# Side-chain swaps in a minibinder against a DUF6036 domain-containing protein

The target was a DUF6036 domain-containing protein from Pseudomonadota.

Target sequence: MVLGVELKDLELSDSLGAGSAFEQAHGFYLDPVSPLLPTLPGNWEYRLVRVALAGGITAGFLDPNDAAVSKYARGEPRDREWIRAGLEAGLLSAPIIASRFRDTQFLDEAEDRGARRLLAEDQAWLERR

Starting binder sequence: FFDDVDLVRAIRENREEFARELERAARRLRPFAGDEVELVLRRRRDARGRRRRALARLRRTRR

In silico complex, binder last:
């Protein structure tokens, strides 16, 4: 473990995550997400905006409306805040998100109903602004 | 936890340029009023074709 430059801190979260030198230098960080967990609409990969980066890396930016489906499925306070900010900024579309729900295999009926309830709440909120 | 050692190494070997390019790309995609952009990182197809991908959230430091 100590032979030469052993970079257990080579893991992405140690090098690029919260509290890293990367965040200190650039004012943002990367928070890894398990590739097996997000609830996403069908065909989300075809909607990625792809950007070539240094080192032969491609960043595929998730369509914000697809990301919103995943956040509605989780429904944490931070997710709700993110969604409303995007709706106000015109970067999310409630009608498109609703359409994406119909192309999404939710974990179970509770996740499906919860996501739909939260979307309805945000639509009502948008109308009252 | 990213599962792709080659991806992590490529990022580290190109850290400063990677950071500048990533931030520029995120800004071009109209920065969200919130502080998160969801993205998939992967190594371009080299020897292995479809390697496992790292999903990540780009988060702007608040405050």
């Amino acid at each position: 473990m100590v032979l030469g430059v052993e970079l257990k801190d080579l893991e992405l979260s140690d090098s690029l995550g919260a509290g890293s030198a990367f965040e200190q230098a650039h004012g943002f960080y990367l928070d890894p997400v398990s590739p097996l967990l997000p609830t996403l609409p069908g065909n989300w990969e075809y909607r990625l905006v792809r950007v070539a980066l240094a080192g032969g890396i491609t960043a595929g930016f998730l369509d914000p409306n697809d990301a919103a489906v995943s956040k509605y499925a989780r429904g944490e306070p931070r997710d709700r805040e993110w969604i409303r900010a995007g709706l106000e900024a015109g970067l999310l579309s409630a009608p498109i998100i609703a359409s994406r729900f119909r192309d999404t295999q939710f974990l179970d009926e509770a996740e499906d109903r919860g996501a739909r309830r939260l979307l309805a709440e945000d639509q009502a909120w948008l109308e009252r602004r | 936890f990213f599962d792709d050692v080659d991806l992590v190494r490529a990022i580290r070997e190109n850290r400063e340029e990677f950071a500048r390019e990533l931030e520029r790309a995120a800004r071009r995609l109209r920065p969200f009023a919130g502080d998160e952009v969801e993205l998939v990182l992967r190594r371009r197809r080299d020897a292995r074709g479809r390697r496992r991908r790292a999903l990540a959230r780009l988060r702007r430091t608040r405050r």

All structures and all shifts in binding described here were computational predictions, and none was checked by experiment.

## 1. E36K

Binder Glu36, in the first strand, formed a salt bridge with target Lys71 and a backbone hydrogen bond to Trp82. Changing it to lysine was predicted to be deleterious, and the starting design remained the baseline. The variant could not be placed on the target with confidence. Reversing the charge probably turned attraction to Lys71 into repulsion.

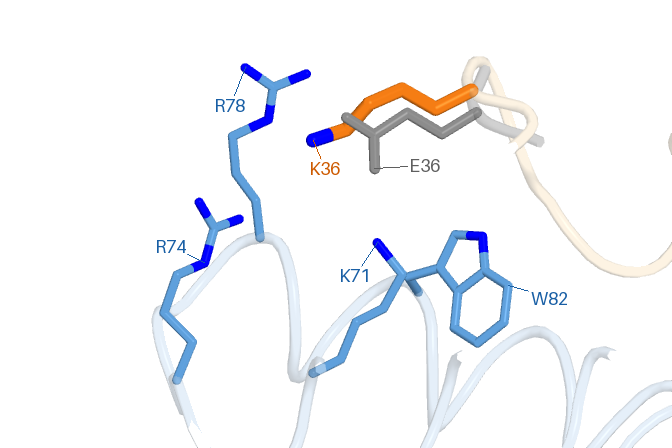
E36K near target Lys71, Arg74, Arg78 and Trp82, with the old side chain in gray, the new one in orange and target residues in blue. Only one of the repeated predictions is pictured each time, with dashes for its possible hydrogen bonds; the text goes by what most predictions agree on, which may be fewer bonds.

## 2. R30Y

Arg30, in the loop after the binder's helix, had no consistent contact with the target. With tyrosine there, the design ranked far higher and became the baseline. Tyr30 lay against target Phe61, Pro64 and Trp82 and hydrogen-bonded to the Leu62 backbone. The ring likely filled an unused hydrophobic patch, outweighing the loss of a salt bridge between binder Arg59 and target Asp31.

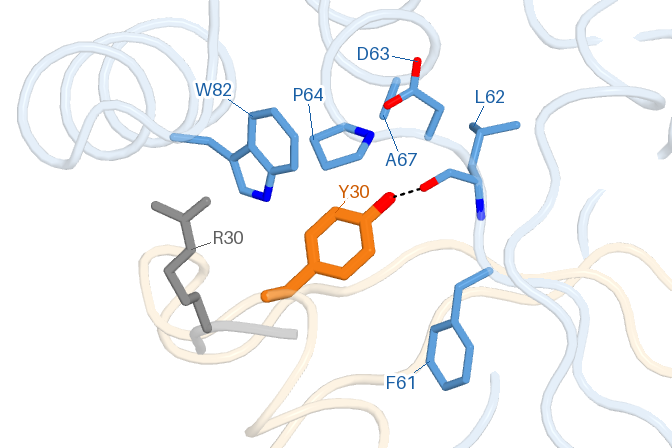
R30Y near target Phe61, Leu62, Pro64 and Trp82, with the old binder overlaid on the new pose.

## 3. L29I/R42F

The binder's helical Leu29 rested on target Val49 and Phe61, while Arg42, in the first strand, paired backbones with Thr58. Together the swaps were predicted to be beneficial, and both were carried forward. Ile29 kept the same partners, and Phe42 retained the pairing while packing against Arg50 and Thr58. The Arg59 salt bridge to target Asp31 also returned. An aromatic ring may suit the neighborhood of Arg50 better than another positive charge, but neither swap was tested alone.

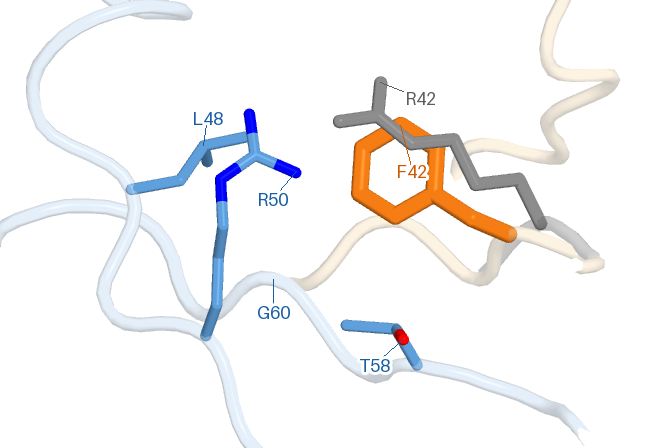
R42F beside target Leu48, Arg50, Thr58 and Gly60.

## 4. A56V

Ala56, in the binder's second strand, only grazed target Asp31, Pro32 and Val33. The valine variant was expected to be a stronger binder and became the baseline. Val56 reached target Leu30, probably adding hydrophobic burial with a branched side chain that also suits strands.

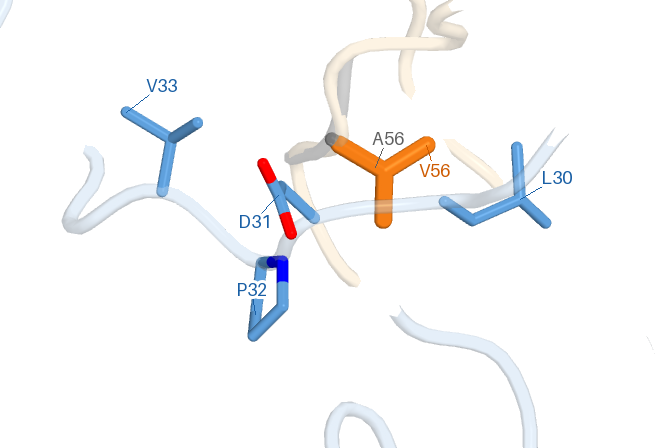
A56V beside target Leu30, Asp31, Pro32 and Val33.

## 5. R15P/R44P

Arg15, in the binder's helix, contacted target Phe22 and His26 and hydrogen-bonded to the latter; loop residue Arg44 brushed Gly56. The double swap was predicted to be neutral and was not kept. Pro15 largely let go of both rings, whereas Pro44 settled against Gly56 and binder Glu16 against His26. Gains may have offset losses, although proline usually strains a helix.

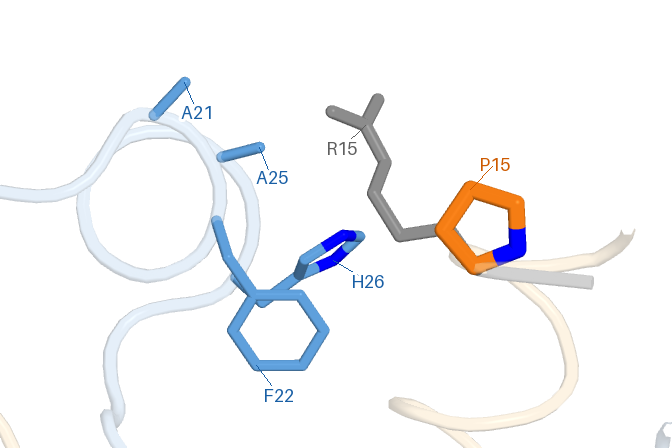
R15P near target Ala21, Phe22, Ala25 and His26.

## 6. F32Y

The binder's loop residue Phe32 nestled among target Trp82, Ala85, Gly86, Leu91 and Leu92. Tyrosine ranked lower, leaving the baseline unchanged. The new ring reached Ala89 but lost Trp82 and Leu92. Its hydroxyl was probably hard to accommodate in this nonpolar pocket.

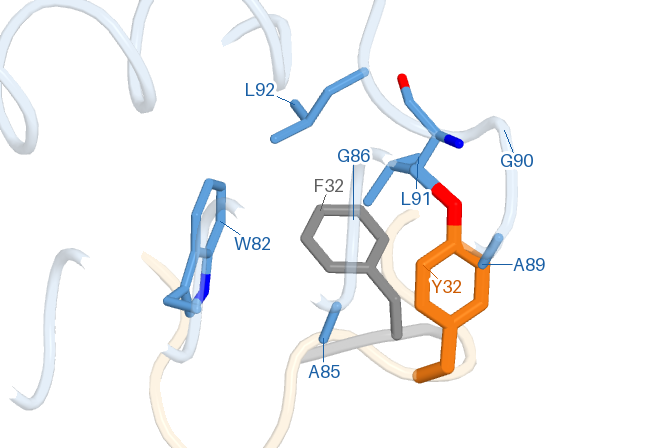
F32Y among target Trp82, Ala85, Gly86, Ala89, Leu91 and Leu92.

## 7. R28K/Y30Q

Binder Arg28, late in the helix, lightly touched target Val51, and Tyr30 covered Phe61, Pro64 and Trp82 while bonding to the Leu62 backbone. The pair was predicted to be harmful and was discarded. Lys28 found no stable partner, and Gln30 kept only a faint contact with Trp82. Losing the aromatic ring was the likelier cause, given round 2, although the effects were not separated.

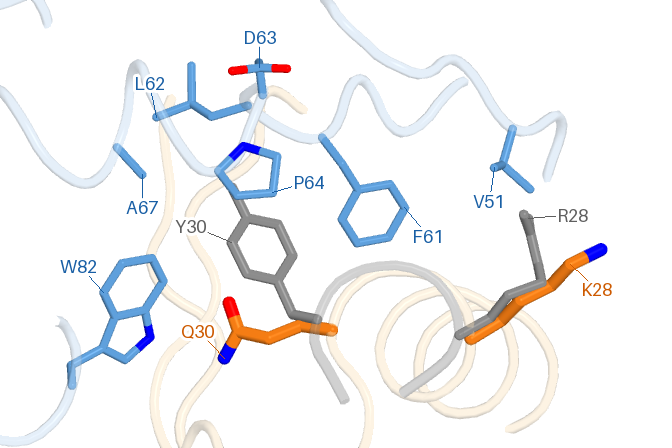
Y30Q and R28K near target Val51, Phe61, Leu62, Pro64 and Trp82.

## 8. T61S

Thr61, in the binder's tail, packed against target Glu23 and Gly27 and hydrogen-bonded to both. Serine was predicted to be harmless but brought no gain, so the baseline stood. Ser61 preserved the hydrogen bonds and gave up only the packing on Glu23, suggesting that the threonine methyl contributed little.

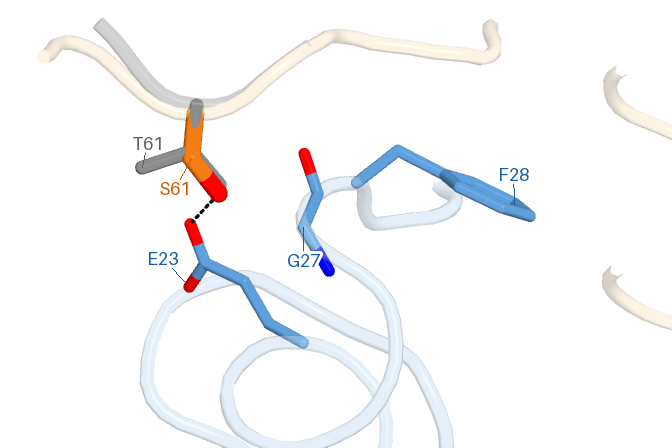
T61S beside target Glu23, Gly27 and Phe28.

## 9. F2R/L55R

Phe2, at the binder's N-terminus, had no lasting target contact. Leu55, in the second strand, paired backbones with target Val33 and leaned on Val33 and Pro38. The variant ranked about level with the baseline and was not adopted. Arg2 likewise stayed unengaged, and Arg55 reproduced the leucine's contacts, plausibly through the aliphatic part of its side chain.

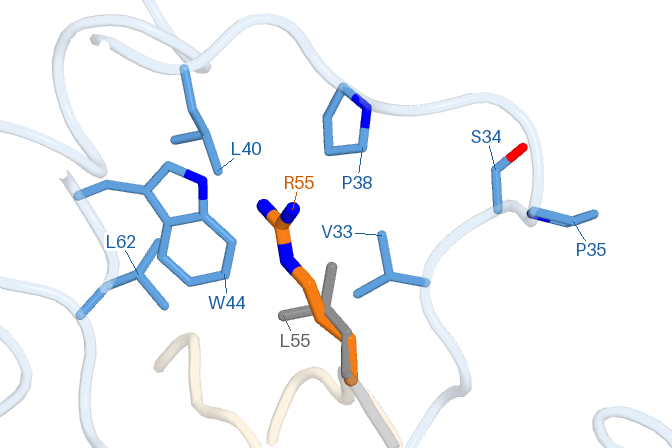
L55R near target Val33, Pro35, Pro38 and Trp44.

## 10. E16D

Glu16, in the binder's helix, made only glancing contact with target His26. Shortening it to aspartate was predicted to be neutral, and glutamate was retained. Asp16 both touched and hydrogen-bonded to His26. Such a bond may add little if water can satisfy both partners equally well.

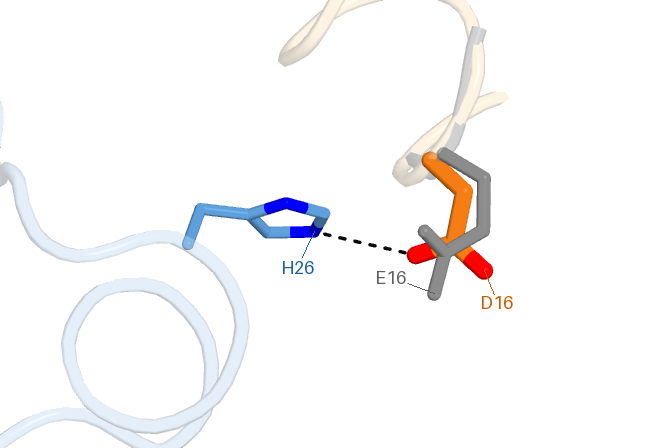
E16D beside target His26.

## 11. L7H

Leu7, early in the binder's helix, lay against target Ile57. The histidine variant was expected to be a weaker binder and was set aside. His7 still met Ile57, but binder Phe18 lost contact with target Leu30. A polar ring probably matched this hydrophobic surface less well than leucine.

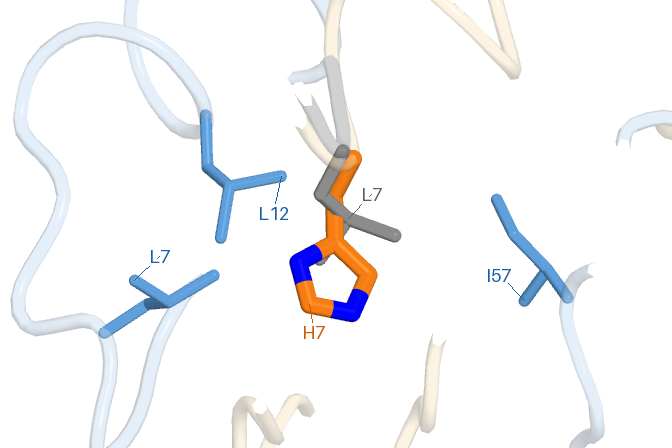
L7H near target Leu7, Leu12 and Ile57.

## 12. A10N

The binder's Ala10, one helical turn further on, also contacted target Ile57. Asparagine ranked lower and was not kept. Asn10 left Ile57 for Gly55, hydrogen-bonding to its backbone. That bond apparently did not compensate for replacing a small, helix-favoring residue and its nonpolar contact.

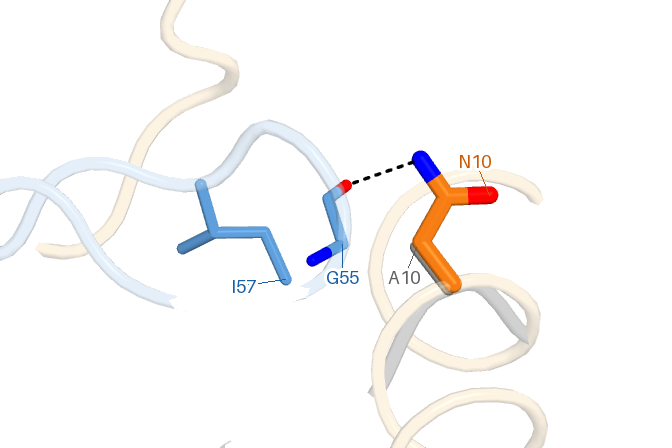
A10N beside target Gly55 and Ile57.

## 13. L7R

This round returned to binder Leu7 and its contact with target Ile57. Arginine was predicted to be strongly deleterious, and the baseline held. Arg7 still reached Ile57, while the distant salt bridge from binder Glu36 to target Arg74 disappeared. Placing a charge against a hydrophobic surface was likely costlier than the polarity of histidine.

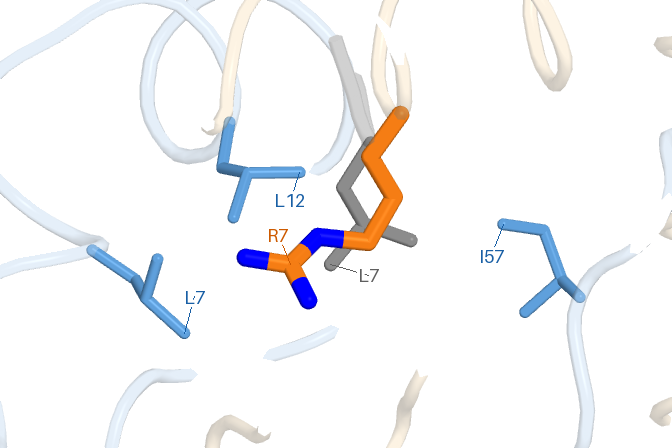
L7R near target Leu7, Leu12 and Ile57.

## 14. I11M

Ile11, in the binder's helix, sat against target Leu16 and Ile57. Methionine was predicted to be harmful and was dropped. Met11 kept both partners and added Leu12, although binder Arg15 no longer packed on target His26. These contacts did not clearly explain the decline; the longer, more flexible chain may have fitted less snugly.

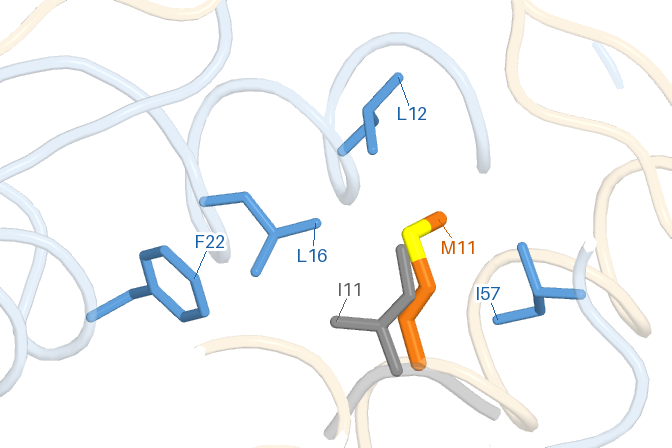
I11M among target Leu12, Leu16, Phe22 and Ile57.

## 15. I11Y/R51K

Binder Ile11, lodged against target Leu16 and Ile57, was swapped along with loop residue Arg51, which lay near the like-charged target Arg50. The design ranked far lower, so neither swap was retained. Tyr11 lost Ile57 and extended to Phe22 and His26, hydrogen-bonding to the histidine, while binder Arg15 lost its packing on both. Lys51 had no regular partner. The bulky ring may have crowded the site, but its effect was not isolated.

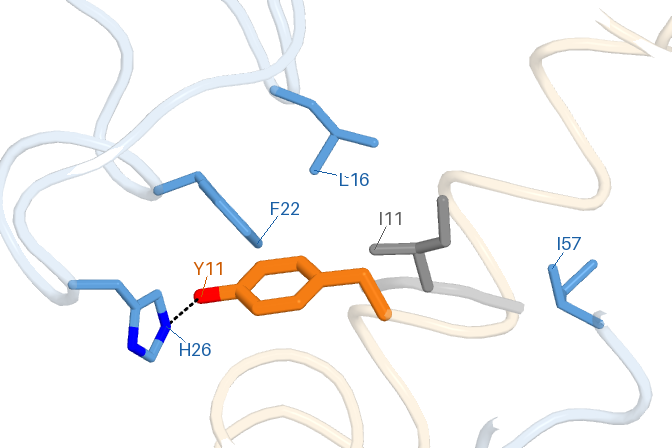
I11Y among target Leu16, Phe22, His26 and Ile57.

## 16. I11H

Here binder Ile11, with its contacts to target Leu16 and Ile57, was replaced alone. The histidine variant was expected to be a much weaker binder, and the baseline was unchanged. Like tyrosine, His11 kept Leu16 but traded Ile57 for Phe22. Together with the methionine result, this suggested a site suited to a compact, branched hydrocarbon.

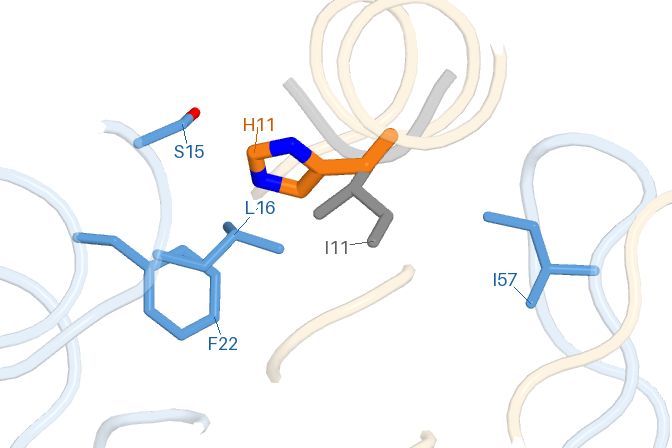
I11H among target Ser15, Leu16, Phe22 and Ile57.

## 17. A19Q/Y30F

The binder's helical Ala19 fitted against target Phe22, His26 and Phe28, and Tyr30 combined ring packing with a hydrogen bond to the Leu62 backbone. The combination was predicted to be deleterious and was not carried forward. Gln19 bonded to the His26 backbone but packed only on Phe28. Phe30 kept Phe61, Pro64 and Trp82 and lost the hydrogen bond. Crowding at position 19, the missing hydroxyl or both could have been responsible.

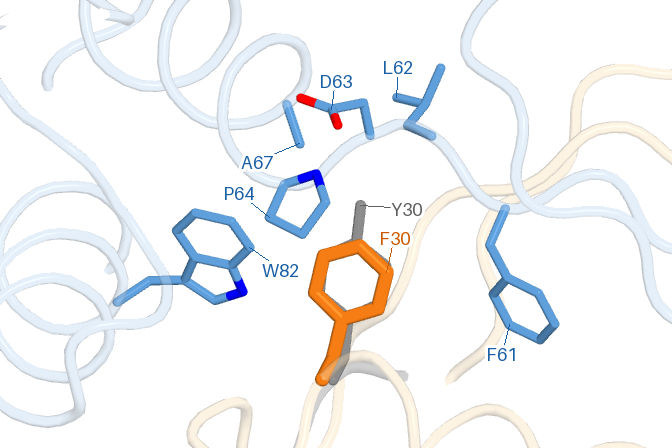
Y30F near target Phe61, Leu62, Pro64 and Trp82.

## 18. L7M

Binder Leu7, against target Ile57, was changed to methionine. The swap was predicted to be neutral, and leucine stayed. Met7 made only marginal contact with Ile57 yet fared better than histidine or arginine, both of which packed against it. Nonpolar character therefore seemed to matter more here than close contact.

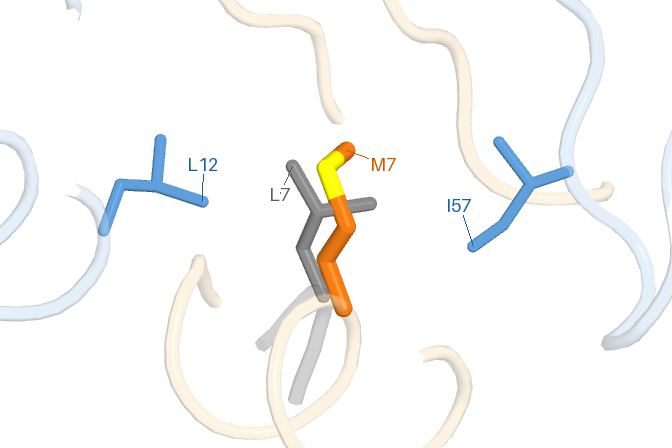
L7M near target Leu12 and Ile57.

## What the predictions favored

The best design was the baseline from round 4, carrying L29I/R30Y/R42F/A56V. It ranked far higher than the starting design, and its interface was modelled with confidence.

Final binder sequence: FFDDVDLVRAIRENREEFARELERAARRIYPFAGDEVELVLFRRRDARGRRRRALVRLRRTRR

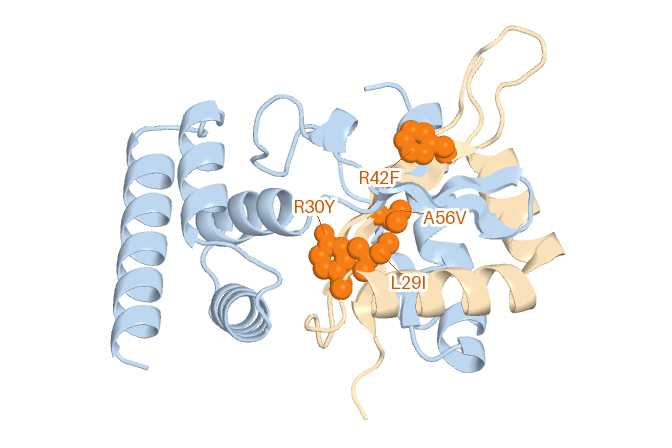
The final complex, with the target in pale blue, the binder in pale orange and side chains that differ from the start as orange spheres.

The predictions favored a hydrophobic helix face and an aromatic loop, supported by strands pairing with the target's backbone. On the binder's helix, they preferred a nonpolar residue at 7, alanine at 10 and isoleucine at 11, all against target Ile57. Phe18, Leu22 and Ile29 continued this face across target Leu53, Phe61 and Val49. In the loop, tyrosine at 30 gave the largest gain by reaching target Phe61, Pro64 and Trp82, and the neighboring pocket preferred phenylalanine to tyrosine at 32.

In the binder's strands, the predictions favored glutamate at 36 near target Lys71 and Arg74, valine at 56 against target Leu30, and phenylalanine at 42, the last tested only alongside Ile29. Binder positions 2, 15, 16, 44, 55 and 61 tolerated the swaps tried. The changes to avoid were a positive charge at 36, polar or charged residues at 7 and 10, longer or ring-bearing side chains at 11, and probably loss of the tyrosine at 30. New hydrogen bonds did not appear to make up for lost hydrophobic packing.